# Recognizing a SpoVT-AbrB domain protein with an antibody Fv

A surface that mixes charged and nonpolar side chains asks two things of a binder: it must cover the nonpolar groups while leaving the charges paired or in water. The site considered here, on a SpoVT-AbrB domain-containing protein from Fictibacillus, sets glutamates among methionines and leucines.

Target sequence, possibly a single domain: MKIEINKKYCNEKGYFYLPAVWREEFSLQSGQAVQFLVDGENIMISKNQNKPKKRIIGKRGMLTIPHHIRMKLNHKLYRIFILQMEEKILLTPIL

Starting heavy and light variable domains: VH: EVQLVESGGGLIQPGGSLRLSCAASGLTISDSGMSWVRQAPGKGLEWVSVLRLSGRKFYAGSVKGRFTISRDNSKNTLYLQMNSLRAEDTAVYYCAREGSWYDEVVWGQGTTVTVSS VL: DIQMTQSPSSLSASVGDRVTITCRASQSIGVALNWYQQKPGKAPKLLIYAANKLQSGVPSRFSGSGSGTDFTLTISSLQPEDFATYYCQQYMSPGVYTFGPGTKVDIK

Predicted starting complex, target first:
């Protein structure tokens, strides 16, 4: 089961806000750590499982994309999907 | 070919226990969200339980505390342990692989549980 | 839990008719709604996901609309193979995926 949220990720800004309902469901409140996996042109975001390169969720659910990932991305805008069964967030480019 | 085959249904008295199995082929159950859905005779669909990839388990209120969803990865099999069975648990029980980013939903054929004196 | 209702509970229609089925959620579910078709003795078949997105292999005469609490499944021109029971299902709740009670579509 997947849900596209109404906002897009802009790679020039380097961040987006995760809605409160999904922060609650995935236990990703402010102060929790997330990890990133680059899969082709996509970015998969999940709860950190003790990986060293992580980001902390900010106020109002702000997720900042690491600079080294942003530099690898070839697109300006990304769709944001909630993957309920995986408990992950997926960014996929708008072509 | 992706296939789900349920088994373990049968006739049981109220208060009894039964374990349903859902054997998967063409998919690895540990890589998928898995659900149980039931349908009483002549009635609608009722979601029963889900097991997420993380191992988190969720249950409908009507079965919480009596039913347990689980999996055995070595056998590629999903289970539903049903305890303290009641007449209202009489149904066809389906297992389903939930849809994901890469894969579409798949349903089994169902197995029938009858709880009667 | 989010409660789901459907209207009507049953209907009779002729081949070629336009059929409209509604589904209501007790609270907003955004667009987190599936539509299923079920024929007697068969497992359910997914028709529509995300309220309005057609599942692969489903005929274009099926369409979905709505968001929030009110949703509609439309069959633009009913075919003989469309006589079945139709269920909505919400998937917005944390770990709970409630079905509607169903709408039976019978031949007139």
């Amino acid at each position: 089961m997947k849900i596209e949220i109404n906002k897009k990720y802009c790679n020039e800004k380097g961040y987006f806000y995760l809605p409160a309902v999904w922060r609650e469901e995935f236990s990703l409140q402010s102060g929790q750590a997330v990890q990133f996996l680059v899969d082709g042109e996509n970015i998969m975001i999940s709860k950190n499982q003790n990986k060293p390169k992580k980001r902390i969720i900010g106020k109002r659910g702000m997720l900042t994309i690491p600079h080294h990932i942003r530099m690898k991305l070839n697109h300006k805008l990304y769709r944001i999907f909630i993957l309920q069964m995986e408990e992950k967030i997926l960014l996929t480019p708008i072509l | 070919e992706v296939q789900l085959v349920e088994s373990g249904g049968g006739l049981i008295q109220p208060g009894g226990s039964l374990r349903l199995s859902c054997a998967a082929s063409g998919l690895t159950i540990s890589d998928s969200g898995m659900s149980w859905v039931r349908q009483a005779p002549g009635k609608g669909l009722e979601w029963v339980s889900v097991l997420r990839l993380s191992g988190r388990k969720f249950y409908a209120g009507s079965v919480k505390g009596r039913f347990t969803i689980s999996r055995d990865n070595s056998k590629n099999t999903l289970y539903l342990q049903m305890n303290s069975l009641r007449a209202e648990d009489t149904a066809v029980y389906y297992c389903a692989r939930e849809g994901s980013w890469y894969d579409e939903v798949v349903w089994g054929q169902g197995t029938t549980v009858t709880v009667s004196s | 839990d989010i409660q789901m209702t459907q209207s009507p509970s049953s209907l009779s229609a002729s081949v070629g008719d336009r059929v409209t089925i509604t589904c209501r959620a007790s609270q907003s579910i955004g667009v987190a709604l599936n539509w299923y078709q079920q024929k007697p003795g068969k497992a359910p078949k997914l028709l529509i996901y995300a309220a309005n997105k057609l599942q692969s292999g489903v005929p274009s005469r099926f369409s979905g609309s709505g968001s929030g609490t009110d949703f509609t499944l439309t069959i633009s021109s009913l075919q003989p193979e469309d006589f079945a029971t139709y269920y909505c299902q919400q998937y917005m709740s944390p770990g709970v995926y409630t079905f509607g009670p169903g709408t039976k579509v019978d031949i007139k």

All structures and binding effects here are model predictions, and experiments might show otherwise. Numbering is sequential along each chain; antibody residues are marked heavy or light, and unmarked residues belong to the target. Each variant is made from, and compared with, the best design so far, called the template.

## The heavy loops and light position 91

The first variant, heavy W101Y, replaces a CDR-H3 tryptophan lying against K2, F81, L83, L90 and T92. The mutation is predicted to improve binding and enters the template. Tyrosine keeps L83 and L90, reaches M44, and hydrogen-bonds to N42 and, through its backbone, to E86. The smaller ring with its polar tip probably suits a nonpolar patch bordered by polar groups.

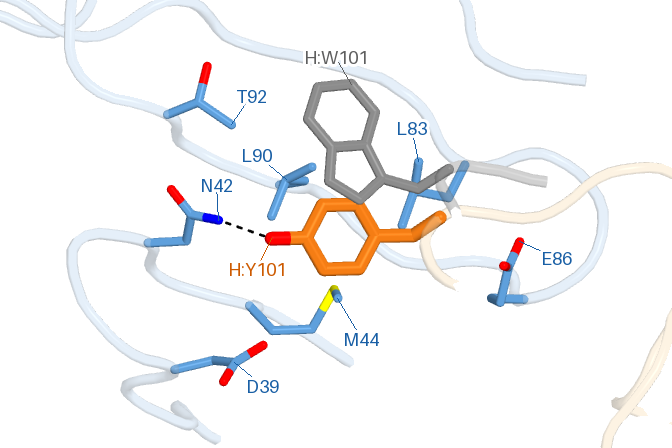
Heavy W101Y, with the old side chain gray, the new one orange, and target residues including N42, M44, L83 and L90 blue. Each close-up shows one of several predicted models, with close polar atoms joined by dashes; the description keeps to bonds found in a majority of the models.

In heavy S54A/light A32S, the original heavy serine hydrogen-bonds to E87, while the light alanine grazes I3. The pair is expected to hurt and is dropped. Both new residues make only marginal contact, and heavy Y101 leaves M44. Losing the hydroxyl that bonds to E87 is a plausible cost, though neither mutation is tested alone.

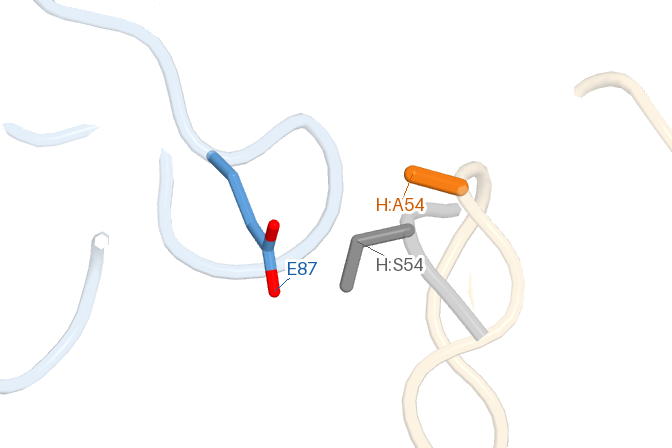
Heavy S54A beside target E87.

Light Y91Q alters a CDR-L3 residue whose ring rests on M1 and I3 and whose backbone bonds to Q84. It is predicted to destabilize the complex, so tyrosine stays. Glutamine retains M1 and the backbone bond but gives up I3; the pose shifts, and heavy Y101 loses N42 and M44. The broad ring may help seat the target's N-terminus.

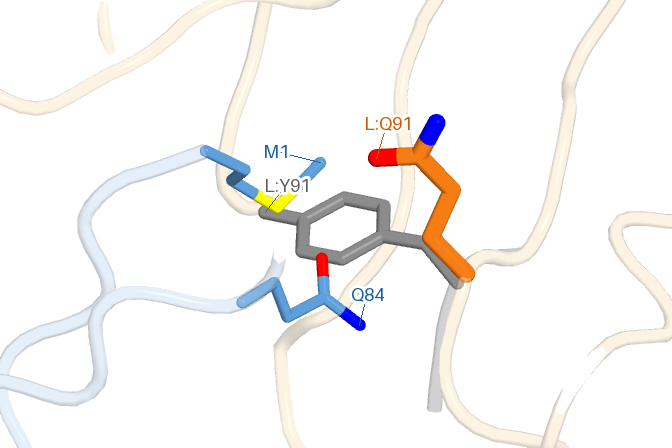
Light Y91Q with target M1 and Q84, the old binder superimposed on the new pose.

## Around target Q84 and M85

Heavy G33A/Y101W enlarges a glycine at the fringe of M85 and reverts the tyrosine that contacts N42, M44, L83, E86 and L90. This variant is predicted to impair binding severely and is discarded. No reliable pose emerges, so contacts cannot explain the result. The loss exceeds what the reversion alone should cost, suggesting that the added methyl group is also poorly tolerated.

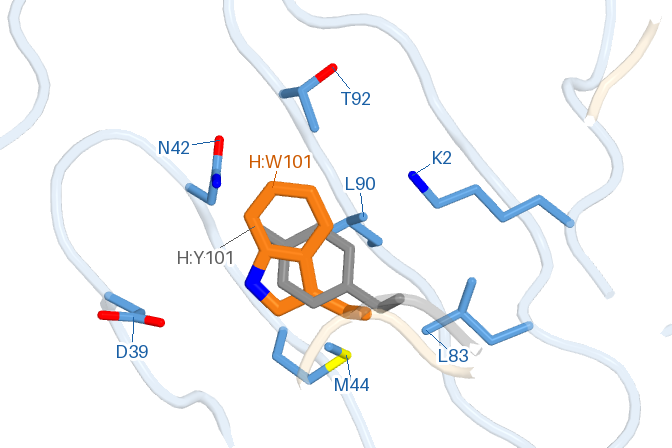
Heavy Y101W, with target residues including N42, M44, L83 and L90.

Light S93Y puts a large ring in place of a serine that just reaches Q84. The mutation is expected to hurt, and the template stands. The tyrosine finds no lasting partner. Elsewhere heavy Y101 loses M44 while contacts to E87 and I3 appear, a mixed picture that offers no clear cause.

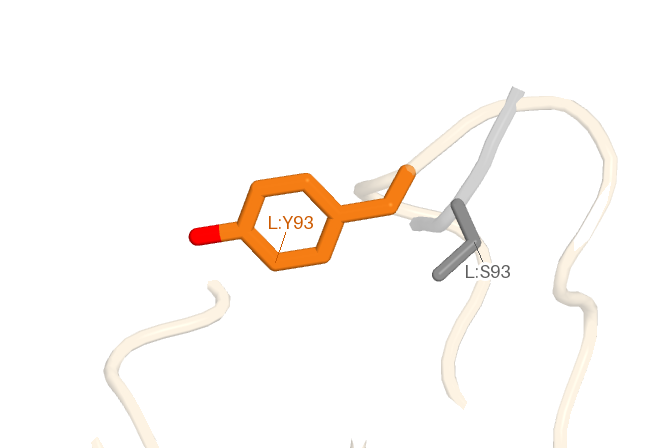
Light S93Y, with no target residue near enough to draw.

Heavy Y102G/light Y91M replaces two tyrosines: the heavy one hydrogen-bonds to D39, and the light one contacts M1, I3 and Q84. Together the mutations are predicted to destabilize the complex, and neither is kept. Glycine makes no stable contact, while methionine holds M1 and Q84 but misses I3, as glutamine does. That parallel suggests a need for the ring at light 91, although the lost D39 bond or a looser heavy loop could also contribute.

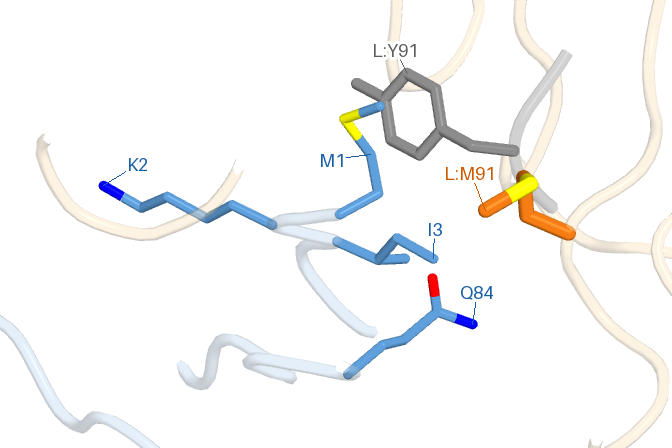
Light Y91M among target M1, K2, I3 and Q84.

Heavy L53R changes a CDR-H2 leucine that lies against M85 and E86 and shares a main-chain hydrogen bond with M85. It is predicted to impair binding greatly, so leucine remains. The complex cannot be modelled with confidence, leaving the cause uncertain. Despite the neighboring glutamates, a long, charged side chain may fit badly where a compact nonpolar one sits.

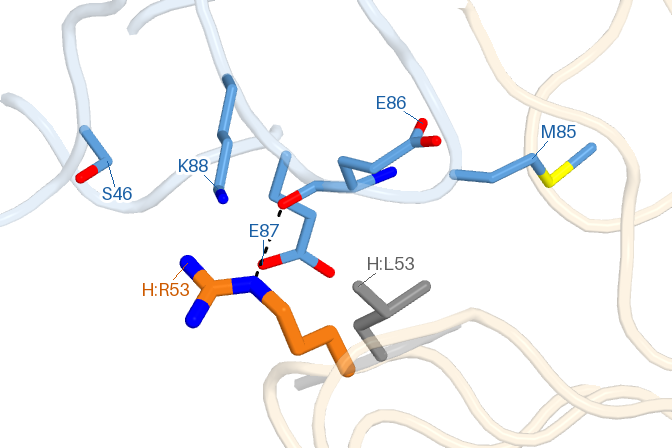
Heavy L53R, with target residues including M85, E86, E87 and K88.

## The acidic edge at target E25 and E87

Light G95R introduces arginine at a CDR-L3 glycine that only brushes Q84. The mutation is predicted to stabilize the complex and is carried forward. Arginine lies along E25 and forms a salt bridge with it, while heavy R56 gains a salt bridge to E87 and light A32 settles against I3. The benefit probably comes from placing a positive charge within reach of a carboxylate without sacrificing an existing side chain.

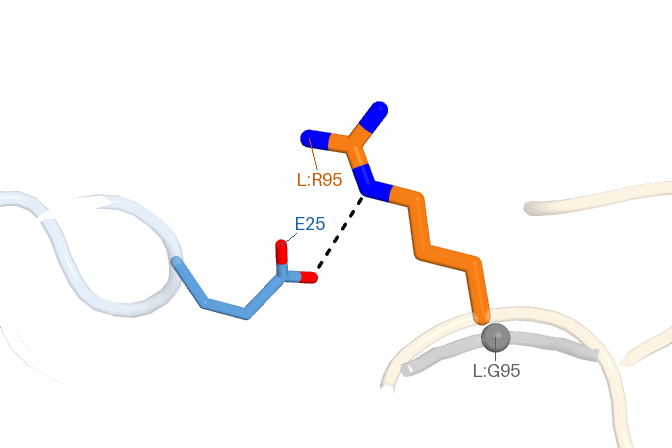
Light G95R beside target E25.

Heavy S54P/E98F replaces the serine bonded to E87 and a glutamate resting on M85. The combination is expected to help and becomes the template. Proline sits against E87, phenylalanine only skims M1 and M85, and new hydrogen bonds join heavy S32 to E86 and heavy R56 to S27. Proline may shape the loop in a way alanine cannot, offsetting the lost hydroxyl. Removing a charge beside methionine may also be favorable, and the two effects cannot be separated.

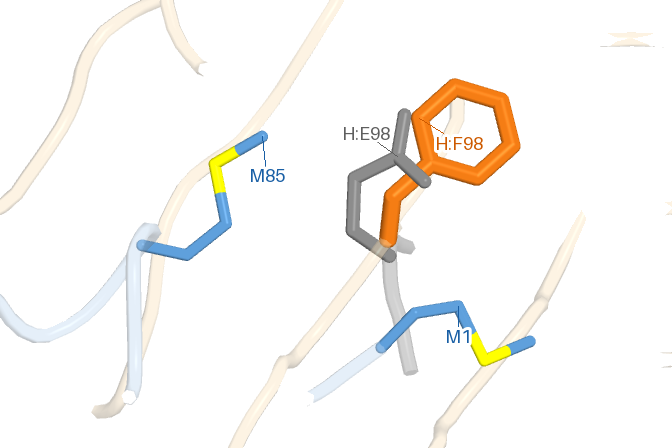
Heavy E98F with target M1 and M85.

Light Y97F takes the hydroxyl from a tyrosine that hydrogen-bonds to Q84 and leans on M85. Predicted binding is essentially unchanged, and the template keeps tyrosine. Phenylalanine preserves the M85 contact, so the ring appears to matter more than the hydrogen bond.

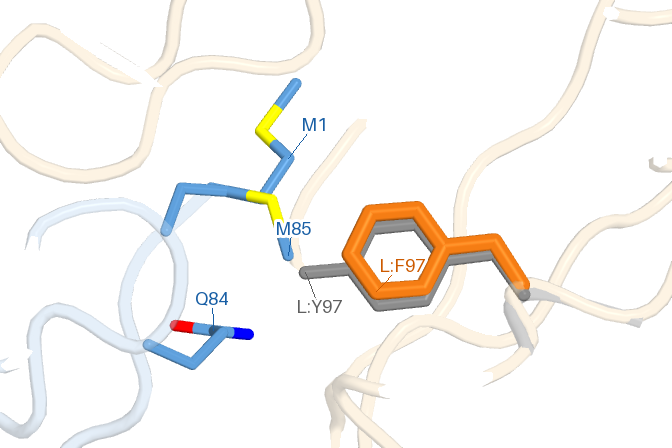
Light Y97F with target M1, Q84 and M85.

Heavy F98L/light R95K exchanges the ring near M1 and M85 and the arginine paired with E25. The variant is predicted to destabilize the complex markedly and is set aside. Leucine scarcely reaches M1, lysine forms no salt bridge to E25, and heavy S32 loses E86. Positive charge alone may not replace arginine's reach and flat guanidinium group, but the missing ring could share the blame.

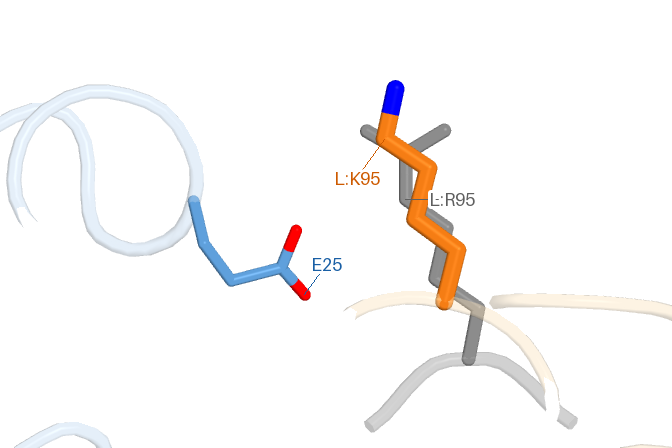
Light R95K beside target E25.

Heavy R56V/F98M changes the same ring along with an arginine that pairs with E87 and hydrogen-bonds to S27 and the backbone of E25 and F26. These mutations are expected to hurt badly and are not retained. Valine makes only glancing contact with E87, methionine nestles against M1 and M85, and heavy S32 again loses E86. Dismantling the arginine's polar network is a likely cost, though a contribution from position 98 cannot be excluded.

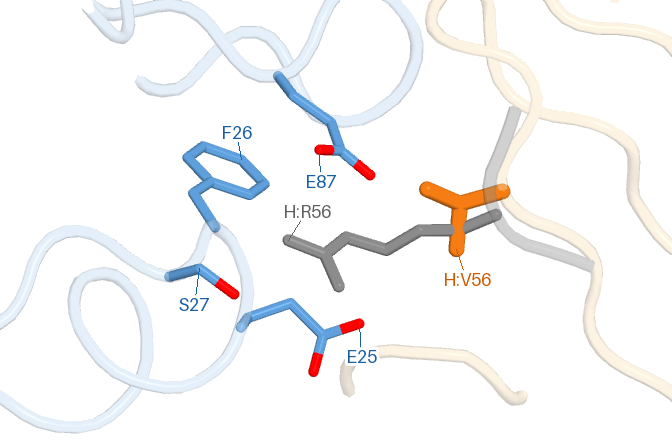
Heavy R56V with target E25, F26, S27 and E87.

## The target's N-terminus and the E86 region

Heavy G99S adds a side chain to a glycine whose main chain bonds to that of M1. It is predicted to improve binding and joins the template. Serine itself touches M1 and E86 only lightly, but heavy S100 gains a main-chain hydrogen bond to K2 and heavy F98 closes on M85, even as heavy S32 releases E86. The gain seems indirect, arising from an adjustment of CDR-H3.

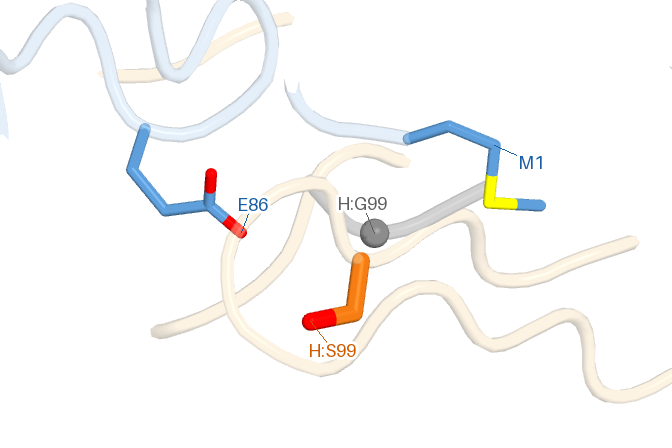
Heavy G99S with target M1 and E86.

Heavy D103R reverses the charge of an aspartate that lies against K2, forming a salt bridge with its side chain and a hydrogen bond to its backbone. The mutation is predicted to impair binding sharply, and aspartate stays. Arginine has no persistent partner, and the backbone bonds from heavy S100 and Y101 to K2 disappear. Repulsion from the lysine probably compounds the loss of an anchor.

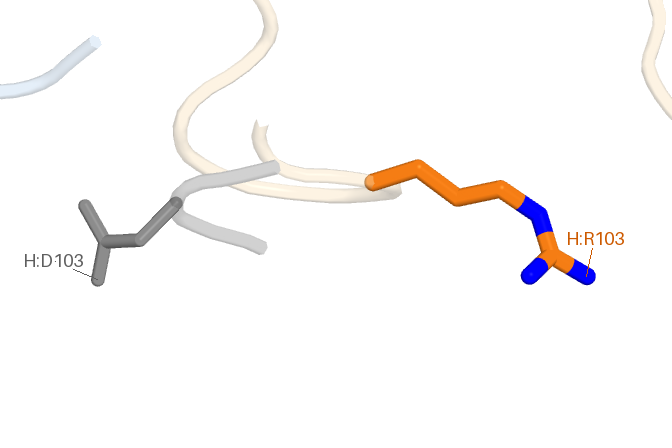
Heavy D103R, with the old binder superimposed on the new pose and no target residue near enough to draw.

Heavy L53V shortens the leucine that contacts E86 and bonds to the M85 main chain. It is expected neither to help nor to hurt appreciably, so the template is unchanged. Valine keeps the bond and touches both M85 and E86. Taken with the arginine variant, this suggests that the position suits modest aliphatic side chains.

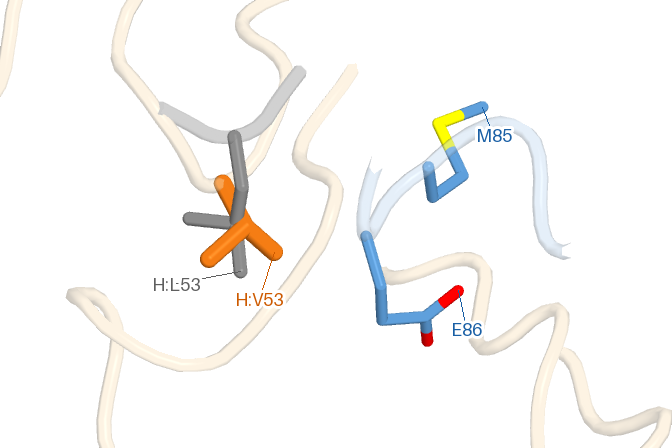
Heavy L53V with target M85 and E86.

## The whole interface

The best design carries heavy S54P/E98F/G99S/W101Y and light G95R, which together are predicted to improve binding greatly over the start.

Its sequences: VH: EVQLVESGGGLIQPGGSLRLSCAASGLTISDSGMSWVRQAPGKGLEWVSVLRLPGRKFYAGSVKGRFTISRDNSKNTLYLQMNSLRAEDTAVYYCARFSSYYDEVVWGQGTTVTVSS VL: DIQMTQSPSSLSASVGDRVTITCRASQSIGVALNWYQQKPGKAPKLLIYAANKLQSGVPSRFSGSGSGTDFTLTISSLQPEDFATYYCQQYMSPRVYTFGPGTKVDIK

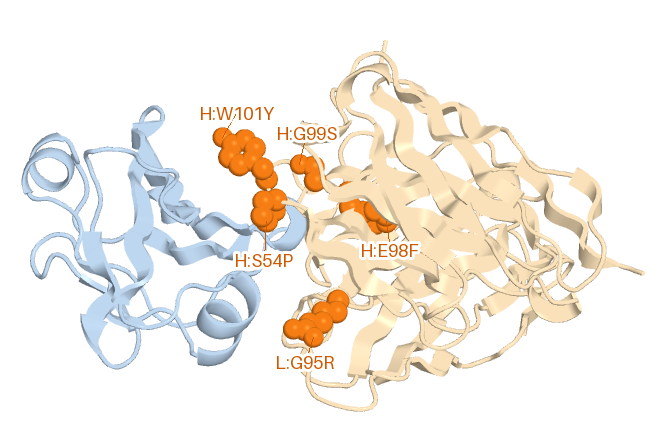
The final complex, with the target pale blue, the binder pale orange, and side chains that differ from the start as orange spheres.

The predictions favor charges matched locally: arginines at heavy 52, heavy 56 and light 95 facing the E25 and E87 edge, and aspartate at heavy 103 facing K2. They favor nonpolar cover for M85 from heavy W47, V50 and F98 and an aromatic ring at light 97. Tyrosine is preferred at heavy 101, against M44, L83 and L90, and at light 91, over M1 and I3. Leucine or valine at heavy 53 and serine at heavy 99 accompany main-chain bonds to the target, while the evidence for heavy P54 comes only from its pairing with heavy F98.

They disfavor arginine at heavy 53 or 103, glutamine at light 91 and tyrosine at light 93. Less certainly, because the mutations come in pairs, they argue against enlarging heavy G33 or giving up the arginines at heavy 56 and light 95.